# A nanobody against a bacterial coiled coil

Our starting design is a nanobody resting against the helices of a coiled coil domain-containing protein from Pseudomonadota.

Target: MSRREEIIARLKEQLDHLNQQIDVLEAKAQQASGEAKQQYAARIAQLKEMARPANEKLGELVAAGEDRWQKIEAETEKVYKAFVHSYNYFKSQLK

Starting nanobody: DVQLQASGGGSVQAGGSLRLSCVASQNLRINALLGWYRQVPGSQRERVALIYLSATSYAGSVEGRFTISRDNAKNSIYLQMNNLKPEDSAVYYCRADEGGDYWGQGTQVTVSS

All structures and binding outcomes here are computed, not measured. Numbering runs sequentially along each chain, without an antibody scheme.

The nanobody's CDR2 lies over target residues N55 to V62, with Y52 also reaching across to target K12. Its CDR3 backbone hydrogen bonds to target K12 and D16, while CDR1 meets target N19 and D23. From the framework, R47 forms salt bridges with target E5 and E66.

Each step changes the current lead, the best design so far, and is compared with it. The changes are always in the nanobody.

## L33D

We begin with L33D in CDR1, and the modelled interaction gets much weaker. Leucine only grazes target I8, K12 and V62, yet with aspartate no reliable pose emerges. That patch is largely hydrophobic, so a likely explanation is the cost of taking a charge out of water. Leucine stays.

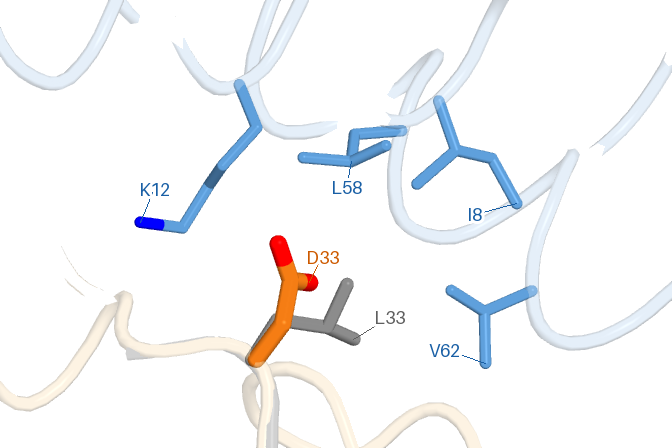
L33D overlaid on the earlier pose near target I8, K12, L58 and V62, with the old side chain gray, the new one orange and target residues blue. Here and below, any dashes link polar atoms that lie close in one sampled model; the description keeps to bonds found in a majority of the models.

## Y52W, T56I, D97I and G99L

With Y52W, T56I, D97I and G99L together, the modelled interaction gets much stronger, and this becomes the current lead.

In CDR2, tryptophan gives up tyrosine's hydrogen bond to target N55 and its packing on K12, but lies against N55, L58, G59 and V62. Position 56 remains peripheral. In CDR3, I97 removes a negative charge near target D16 and packs against A9 and K12, while L99 adds a side chain against target D16, H17 and Q20. Both keep their backbone hydrogen bonds.

The nanobody's L33 also settles onto target I8, L58 and V62, although CDR1 lets go of target N19. More nonpolar contact and less repulsion plausibly explain the gain, but we cannot credit any single change.

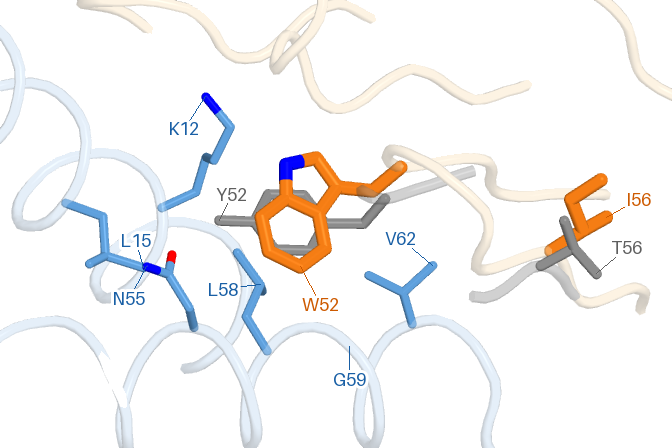
Y52W and T56I with target K12, L15, N55, L58, G59 and V62.

## A32Y, I51K, W52Y and L99T

The combination A32Y, I51K, W52Y and L99T is far inferior by the score. Positions 32 and 51 hardly reach the target before or after. Y52 regains its hydrogen bond to target N55, and T99 makes one to Q20, but leucine's packing at 99 disappears, as does that of nanobody L33. The polar bonds apparently do not make up for the lost packing, and we keep the lead.

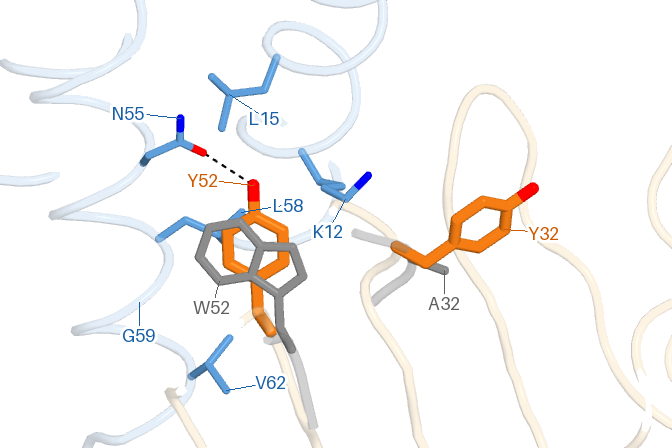
W52Y and A32Y with target K12, N55, L58, G59 and V62.

## I51P and D101R

Next come I51P and D101R, which make the modelled interaction much weaker. The nanobody's D101 sits near target E13, so arginine might seem a natural partner, but the pair yields no dependable pose. Proline at 51, which removes a backbone hydrogen bond donor, could distort the start of CDR2. We cannot separate the effects, and neither change is kept.

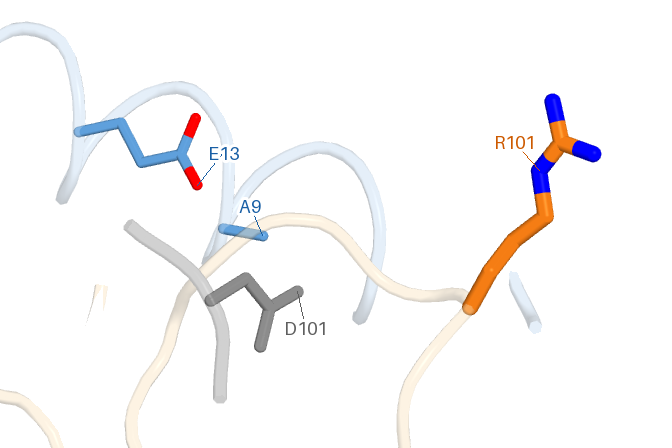
D101R overlaid on the earlier pose, near target A9 and E13.

## R29K, W52L, S57W and G100R

R29K, W52L, S57W and G100R give a design that is greatly inferior by the score. In the lead, R29 pairs with target D23, W52 covers the patch around L58, S57 hydrogen bonds to the backbone of V62, and G100 brushes E13. The variant's placement is uncertain. Shrinking the large ring at 52 or crowding position 57 could be responsible, and the lead stands.

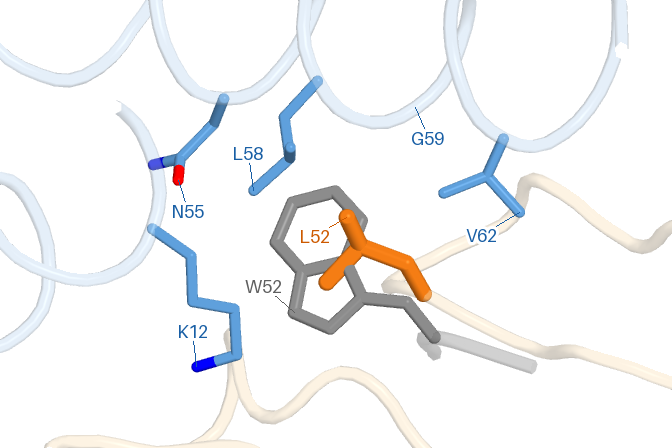
W52L with target K12, N55, L58, G59 and V62.

## E98Q and G100H

The modelled interaction gets stronger with E98Q and G100H in CDR3, and both are carried forward. Before and after, position 98 only skims target K12 and D16, and position 100 skims E13. The differences appear nearby: nanobody W52 now packs on target K12, and D101 gains a backbone hydrogen bond to target E13, with their charges no longer close. The salt bridge from R29 to target D23 is lost. Removing a negative charge beside an acidic surface may help, as may a shift in the loop.

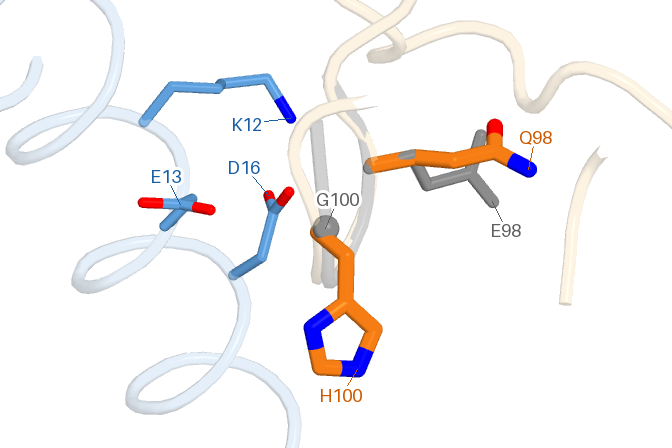
E98Q and G100H with target K12, E13 and D16.

## S57I and D101E

Pairing S57I with D101E weakens the modelled interaction sharply and is not kept. Serine had hydrogen bonded to the backbone of target V62 and rested on A63, while D101's backbone held target E13. There is no trustworthy new pose to inspect. Branched isoleucine may be too bulky at the helix end, or the longer glutamate may bring its charge nearer E13.

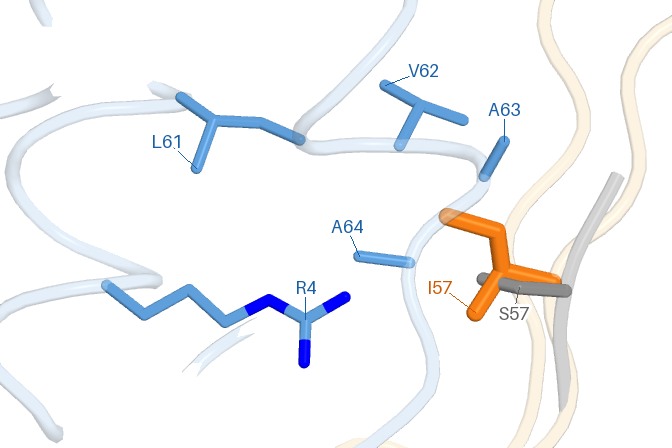
S57I overlaid on the earlier pose, near target R4, L61, V62, A63 and A64.

## L33N

L33N alone is far inferior by the score. By now leucine nestles among target I8, K12, L58 and V62, and asparagine leaves the complex without a convincing pose. Since a neutral amide fares badly, as aspartate did, charge cannot be the whole story. This position appears to need a hydrophobic side chain, and leucine remains.

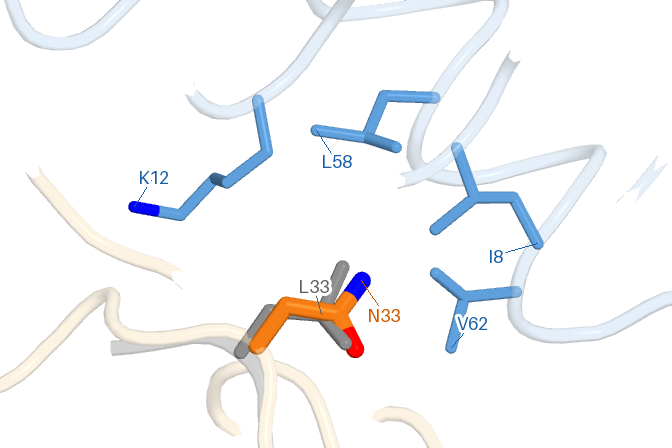
L33N overlaid on the earlier pose, near target I8, K12, L58 and V62.

## L50I

With L50I, the modelled interaction again gets much weaker. Leucine packs against target V62, whereas the isoleucine variant cannot be placed with confidence. The two residues are isomers, so shape is the probable issue: isoleucine branches closer to the backbone and may fit poorly against the target or within the nanobody. We retain L50.

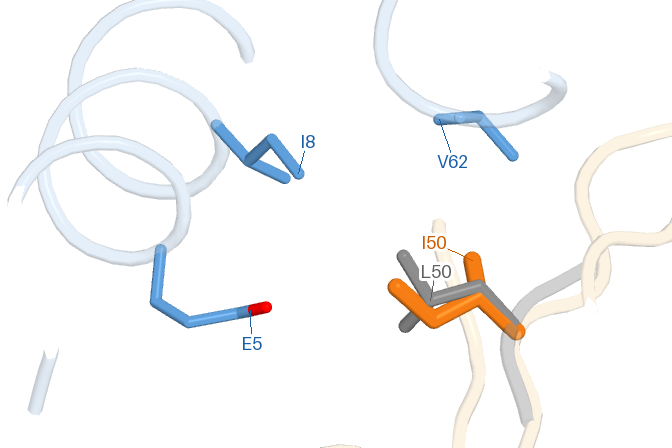
L50I overlaid on the earlier pose, near target E5, I8 and V62.

## H100N

H100N leaves the modelled interaction essentially unchanged, so histidine stays. Either residue makes only glancing contact with target E13. The charge on nanobody D101 moves close to E13 again, at no evident cost. The earlier gain therefore does not seem to require histidine's ring.

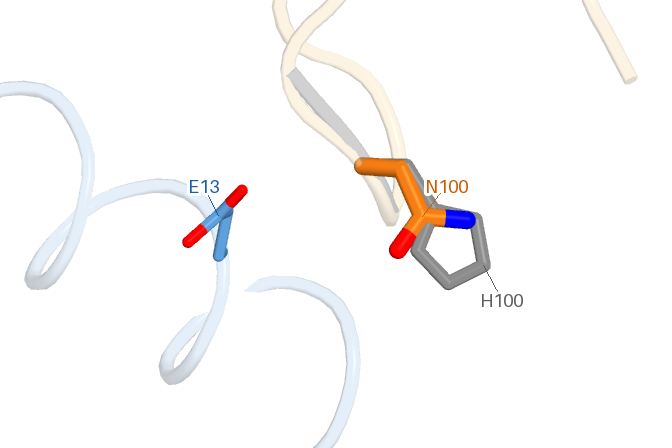
H100N beside target E13.

## W52Y and L99G

Restoring the starting residues with W52Y and L99G is inferior by the score. Tyrosine hydrogen bonds to target N55 but no longer packs on N55 or G59. Glycine keeps the backbone bond to target D16, while losing the one to H17 and the packing on D16 and Q20. Nanobody L33 also slips off target V62. The larger side chains, which we keep, seem valuable as a pair, though their shares are unknown.

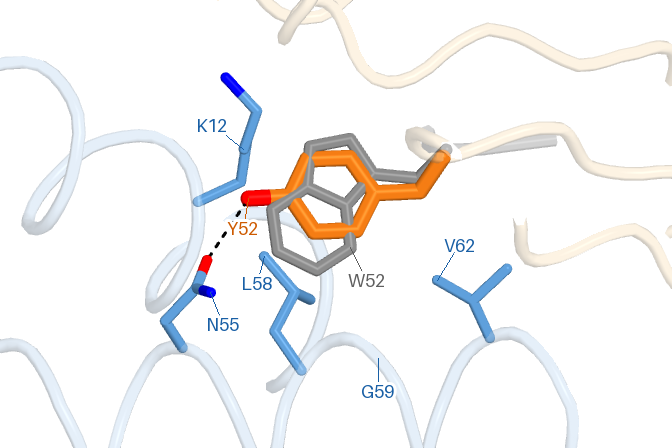
W52Y with target K12, N55, L58, G59 and V62.

## R95Y and Q98K

R95Y and Q98K make the modelled interaction far weaker, and the lead holds. The nanobody's R95 forms a salt bridge with target E5 that tyrosine cannot reproduce, while Q98 lies at the margin of target K12 and D16. No reliable pose results. Losing the bridge is a plausible cause, although lysine near K12 could contribute.

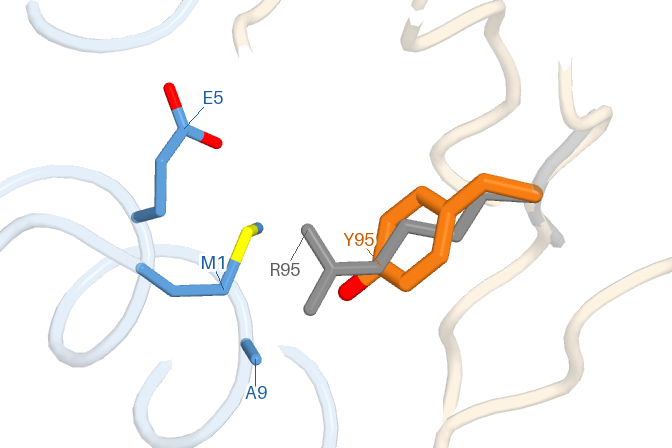
R95Y overlaid on the earlier pose, near target M1, E5 and A9.

## S57G

S57G is superior by the score and becomes the current lead. Glycine surrenders serine's hydrogen bond to target V62 and its packing on A63, leaving only a light touch on both. Meanwhile, nanobody A55 comes to rest on target G59, and D101's charge again lies near target E13. Extra room or flexibility may let CDR2 settle better, which would fit the poor results of the combinations with bulky residues here.

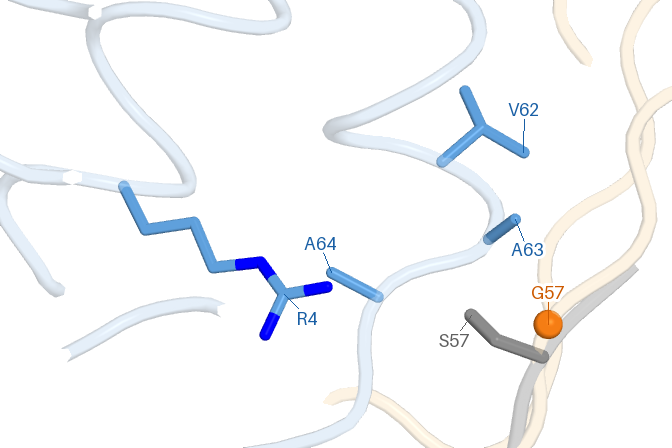
S57G with target R4, V62, A63 and A64.

## A32Y

Tried alone, A32Y makes the modelled interaction weaker. Tyrosine has no more contact with target K12 than alanine does. The losses are elsewhere: nanobody L33 leaves target I8, R95 loses its salt bridge to target E5, and D101 loses its backbone bond to target E13. The large ring seems to disturb how its neighbours sit, so alanine stays.

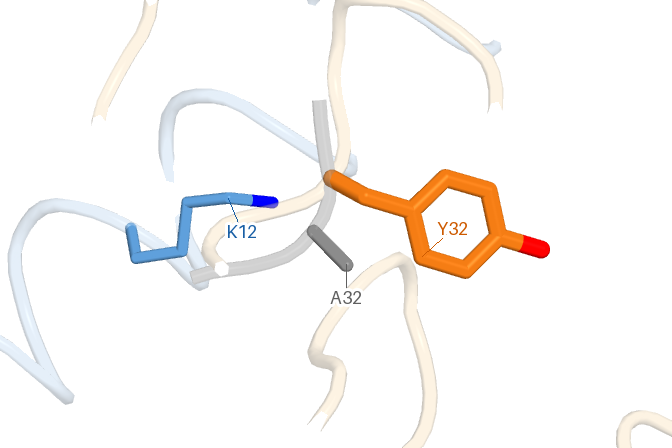
A32Y beside target K12.

## I51N

I51N is about level with the lead by the score and is not adopted. Isoleucine and asparagine both hardly reach target V62, and the other contacts persist. Position 51 evidently tolerates a polar residue, even though it lies between the nanobody's closely packed L50 and W52.

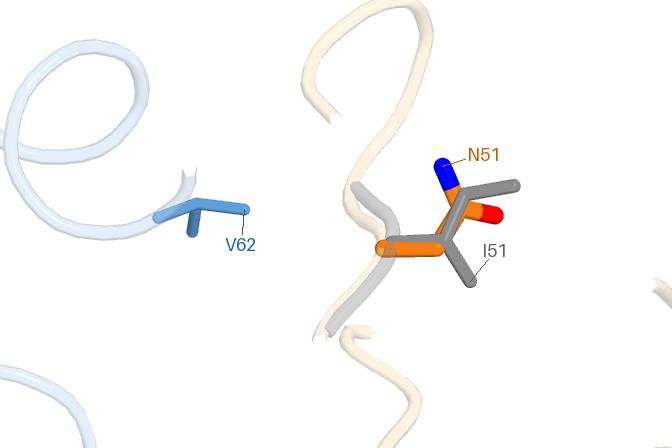
I51N beside target V62.

## N31I, A55M, L99Y and D101S

The modelled interaction gets much weaker with N31I, A55M, L99Y and D101S, so none is kept. Backbone bonds from 31, 99 and 101 to target K12, D16 and E13 survive. Tyrosine even adds packing on target Q20, and serine removes the like charge beside E13. However, M55 loses alanine's contact with target V62, nanobody L33 leaves target I8 and L58, and Y37 loses a hydrogen bond to target E5. Gains at the edge apparently cannot offset a loosened centre.

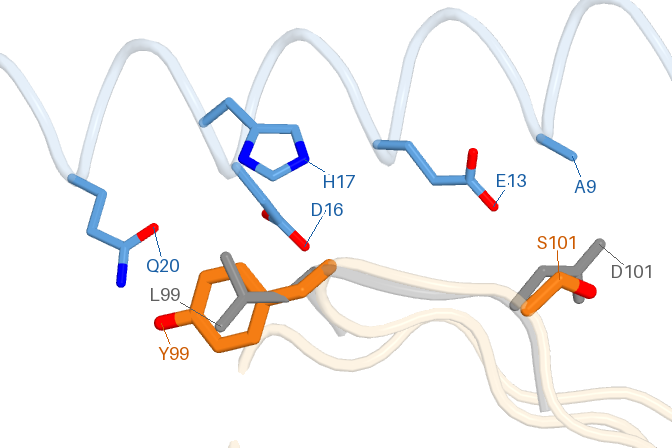
L99Y and D101S with target A9, E13, D16, H17 and Q20.

## N31D

N31D makes little difference by the score, and asparagine remains. The hydrogen bond to target K12 comes from the nanobody's backbone, so aspartate preserves it. The new charge sits near target D16 without a clear penalty, perhaps because water can still reach it.

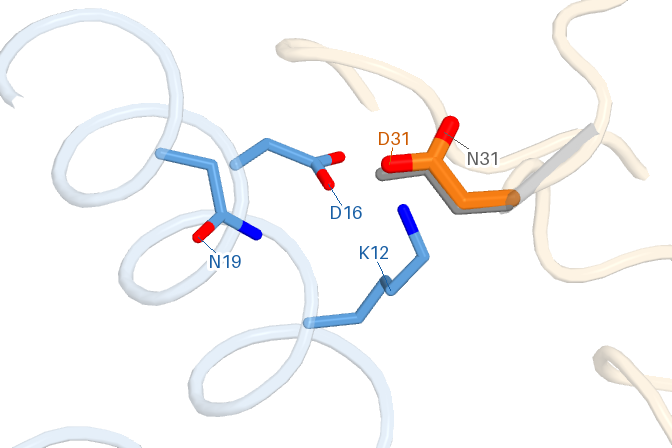
N31D with target K12, D16 and N19.

## N31D, G57Y, R95M and I97V

Combining N31D with G57Y, R95M and I97V is markedly inferior by the score and gives no credible pose. N31D was neutral alone, so suspicion falls on the others. Tyrosine adds bulk beside target V62 and A63, methionine cannot form the salt bridge to E5, and valine shortens the side chain that packs on A9 and K12. The lead is unchanged.

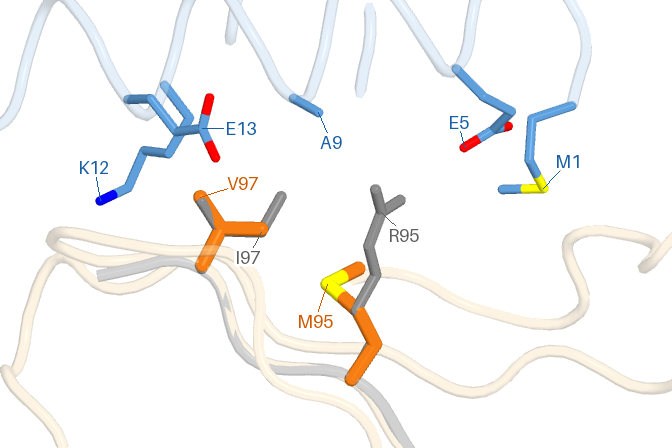
I97V and R95M overlaid on the earlier pose, near target M1, E5, A9, K12 and E13.

## R95D and L99N

Under R95D and L99N, the modelled interaction weakens greatly, and both are set aside. R95 had paired with target E5, and L99 had held target D16 through packing and a backbone bond. Neither replacement keeps a lasting contact. Nanobody L33, Y37 and R47 also lose packing on target L58, M1 and E5, respectively. Reversing the charge that faces E5 is a likely contributor, though it is not tested alone.

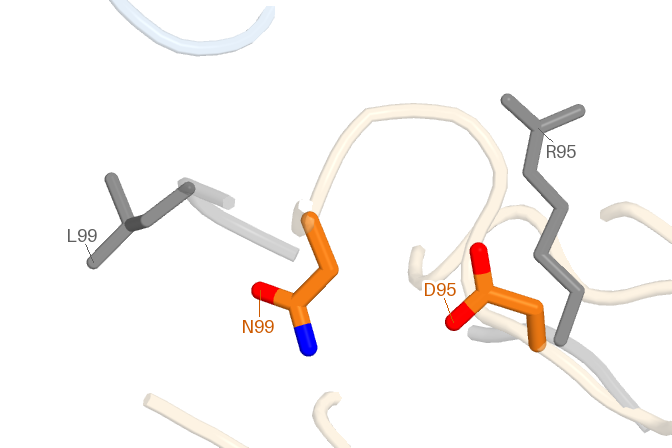
L99N and R95D, with the earlier nanobody overlaid on the new pose and no target residue near enough to show.

## What this target wants from a binder

The best design overall is the one reached with S57G. It carries Y52W, T56I, S57G, D97I, E98Q, G99L and G100H, has a confidently predicted interface, and is far superior to the start by the score.

Final nanobody: DVQLQASGGGSVQAGGSLRLSCVASQNLRINALLGWYRQVPGSQRERVALIWLSAIGYAGSVEGRFTISRDNAKNSIYLQMNNLKPEDSAVYYCRAIQLHDYWGQGTQVTVSS

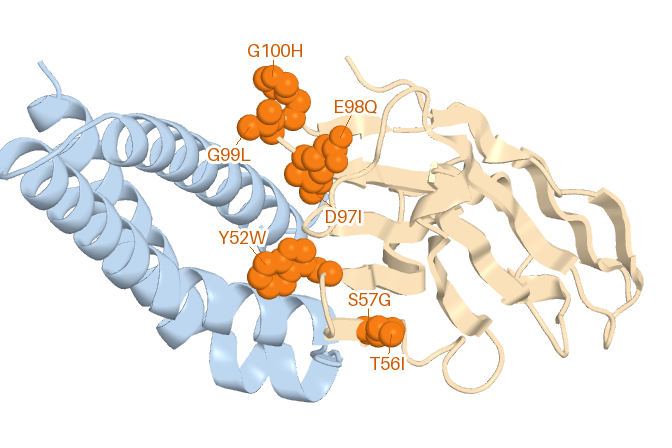
The final complex, with the target pale blue, the nanobody pale orange and side chains that differ from the start as orange spheres.

The predictions favor a well-fitted hydrophobic centre. The nanobody's L33, L50, W52 and A55 together cover target I8, K12, L58, G59 and V62, with leucine specifically preferred at 33 and 50. Beside them, alanine at 32 and glycine at 57 appear to leave useful room.

Along CDR3, the predictions favor nonpolar I97 and L99 against target A9, K12 and D16, plus neutral residues at 98 and 100, although these gains all come from combined changes. Backbone hydrogen bonds from nanobody positions 31, 97, 99 and 101 hold target K12, E13 and D16. Target E5 is met by positive R47 and R95 and by the hydroxyl of Y37, while nanobody Y37 and W103 cover target M1. Every combination that replaces R95 scores poorly.

Positions 31, 51 and 100 tolerate the single changes tried. What the predictions argue against is polarity at 33, early branching at 50, bulk at 32 and probably 57, and giving up the positive charge opposite target E5.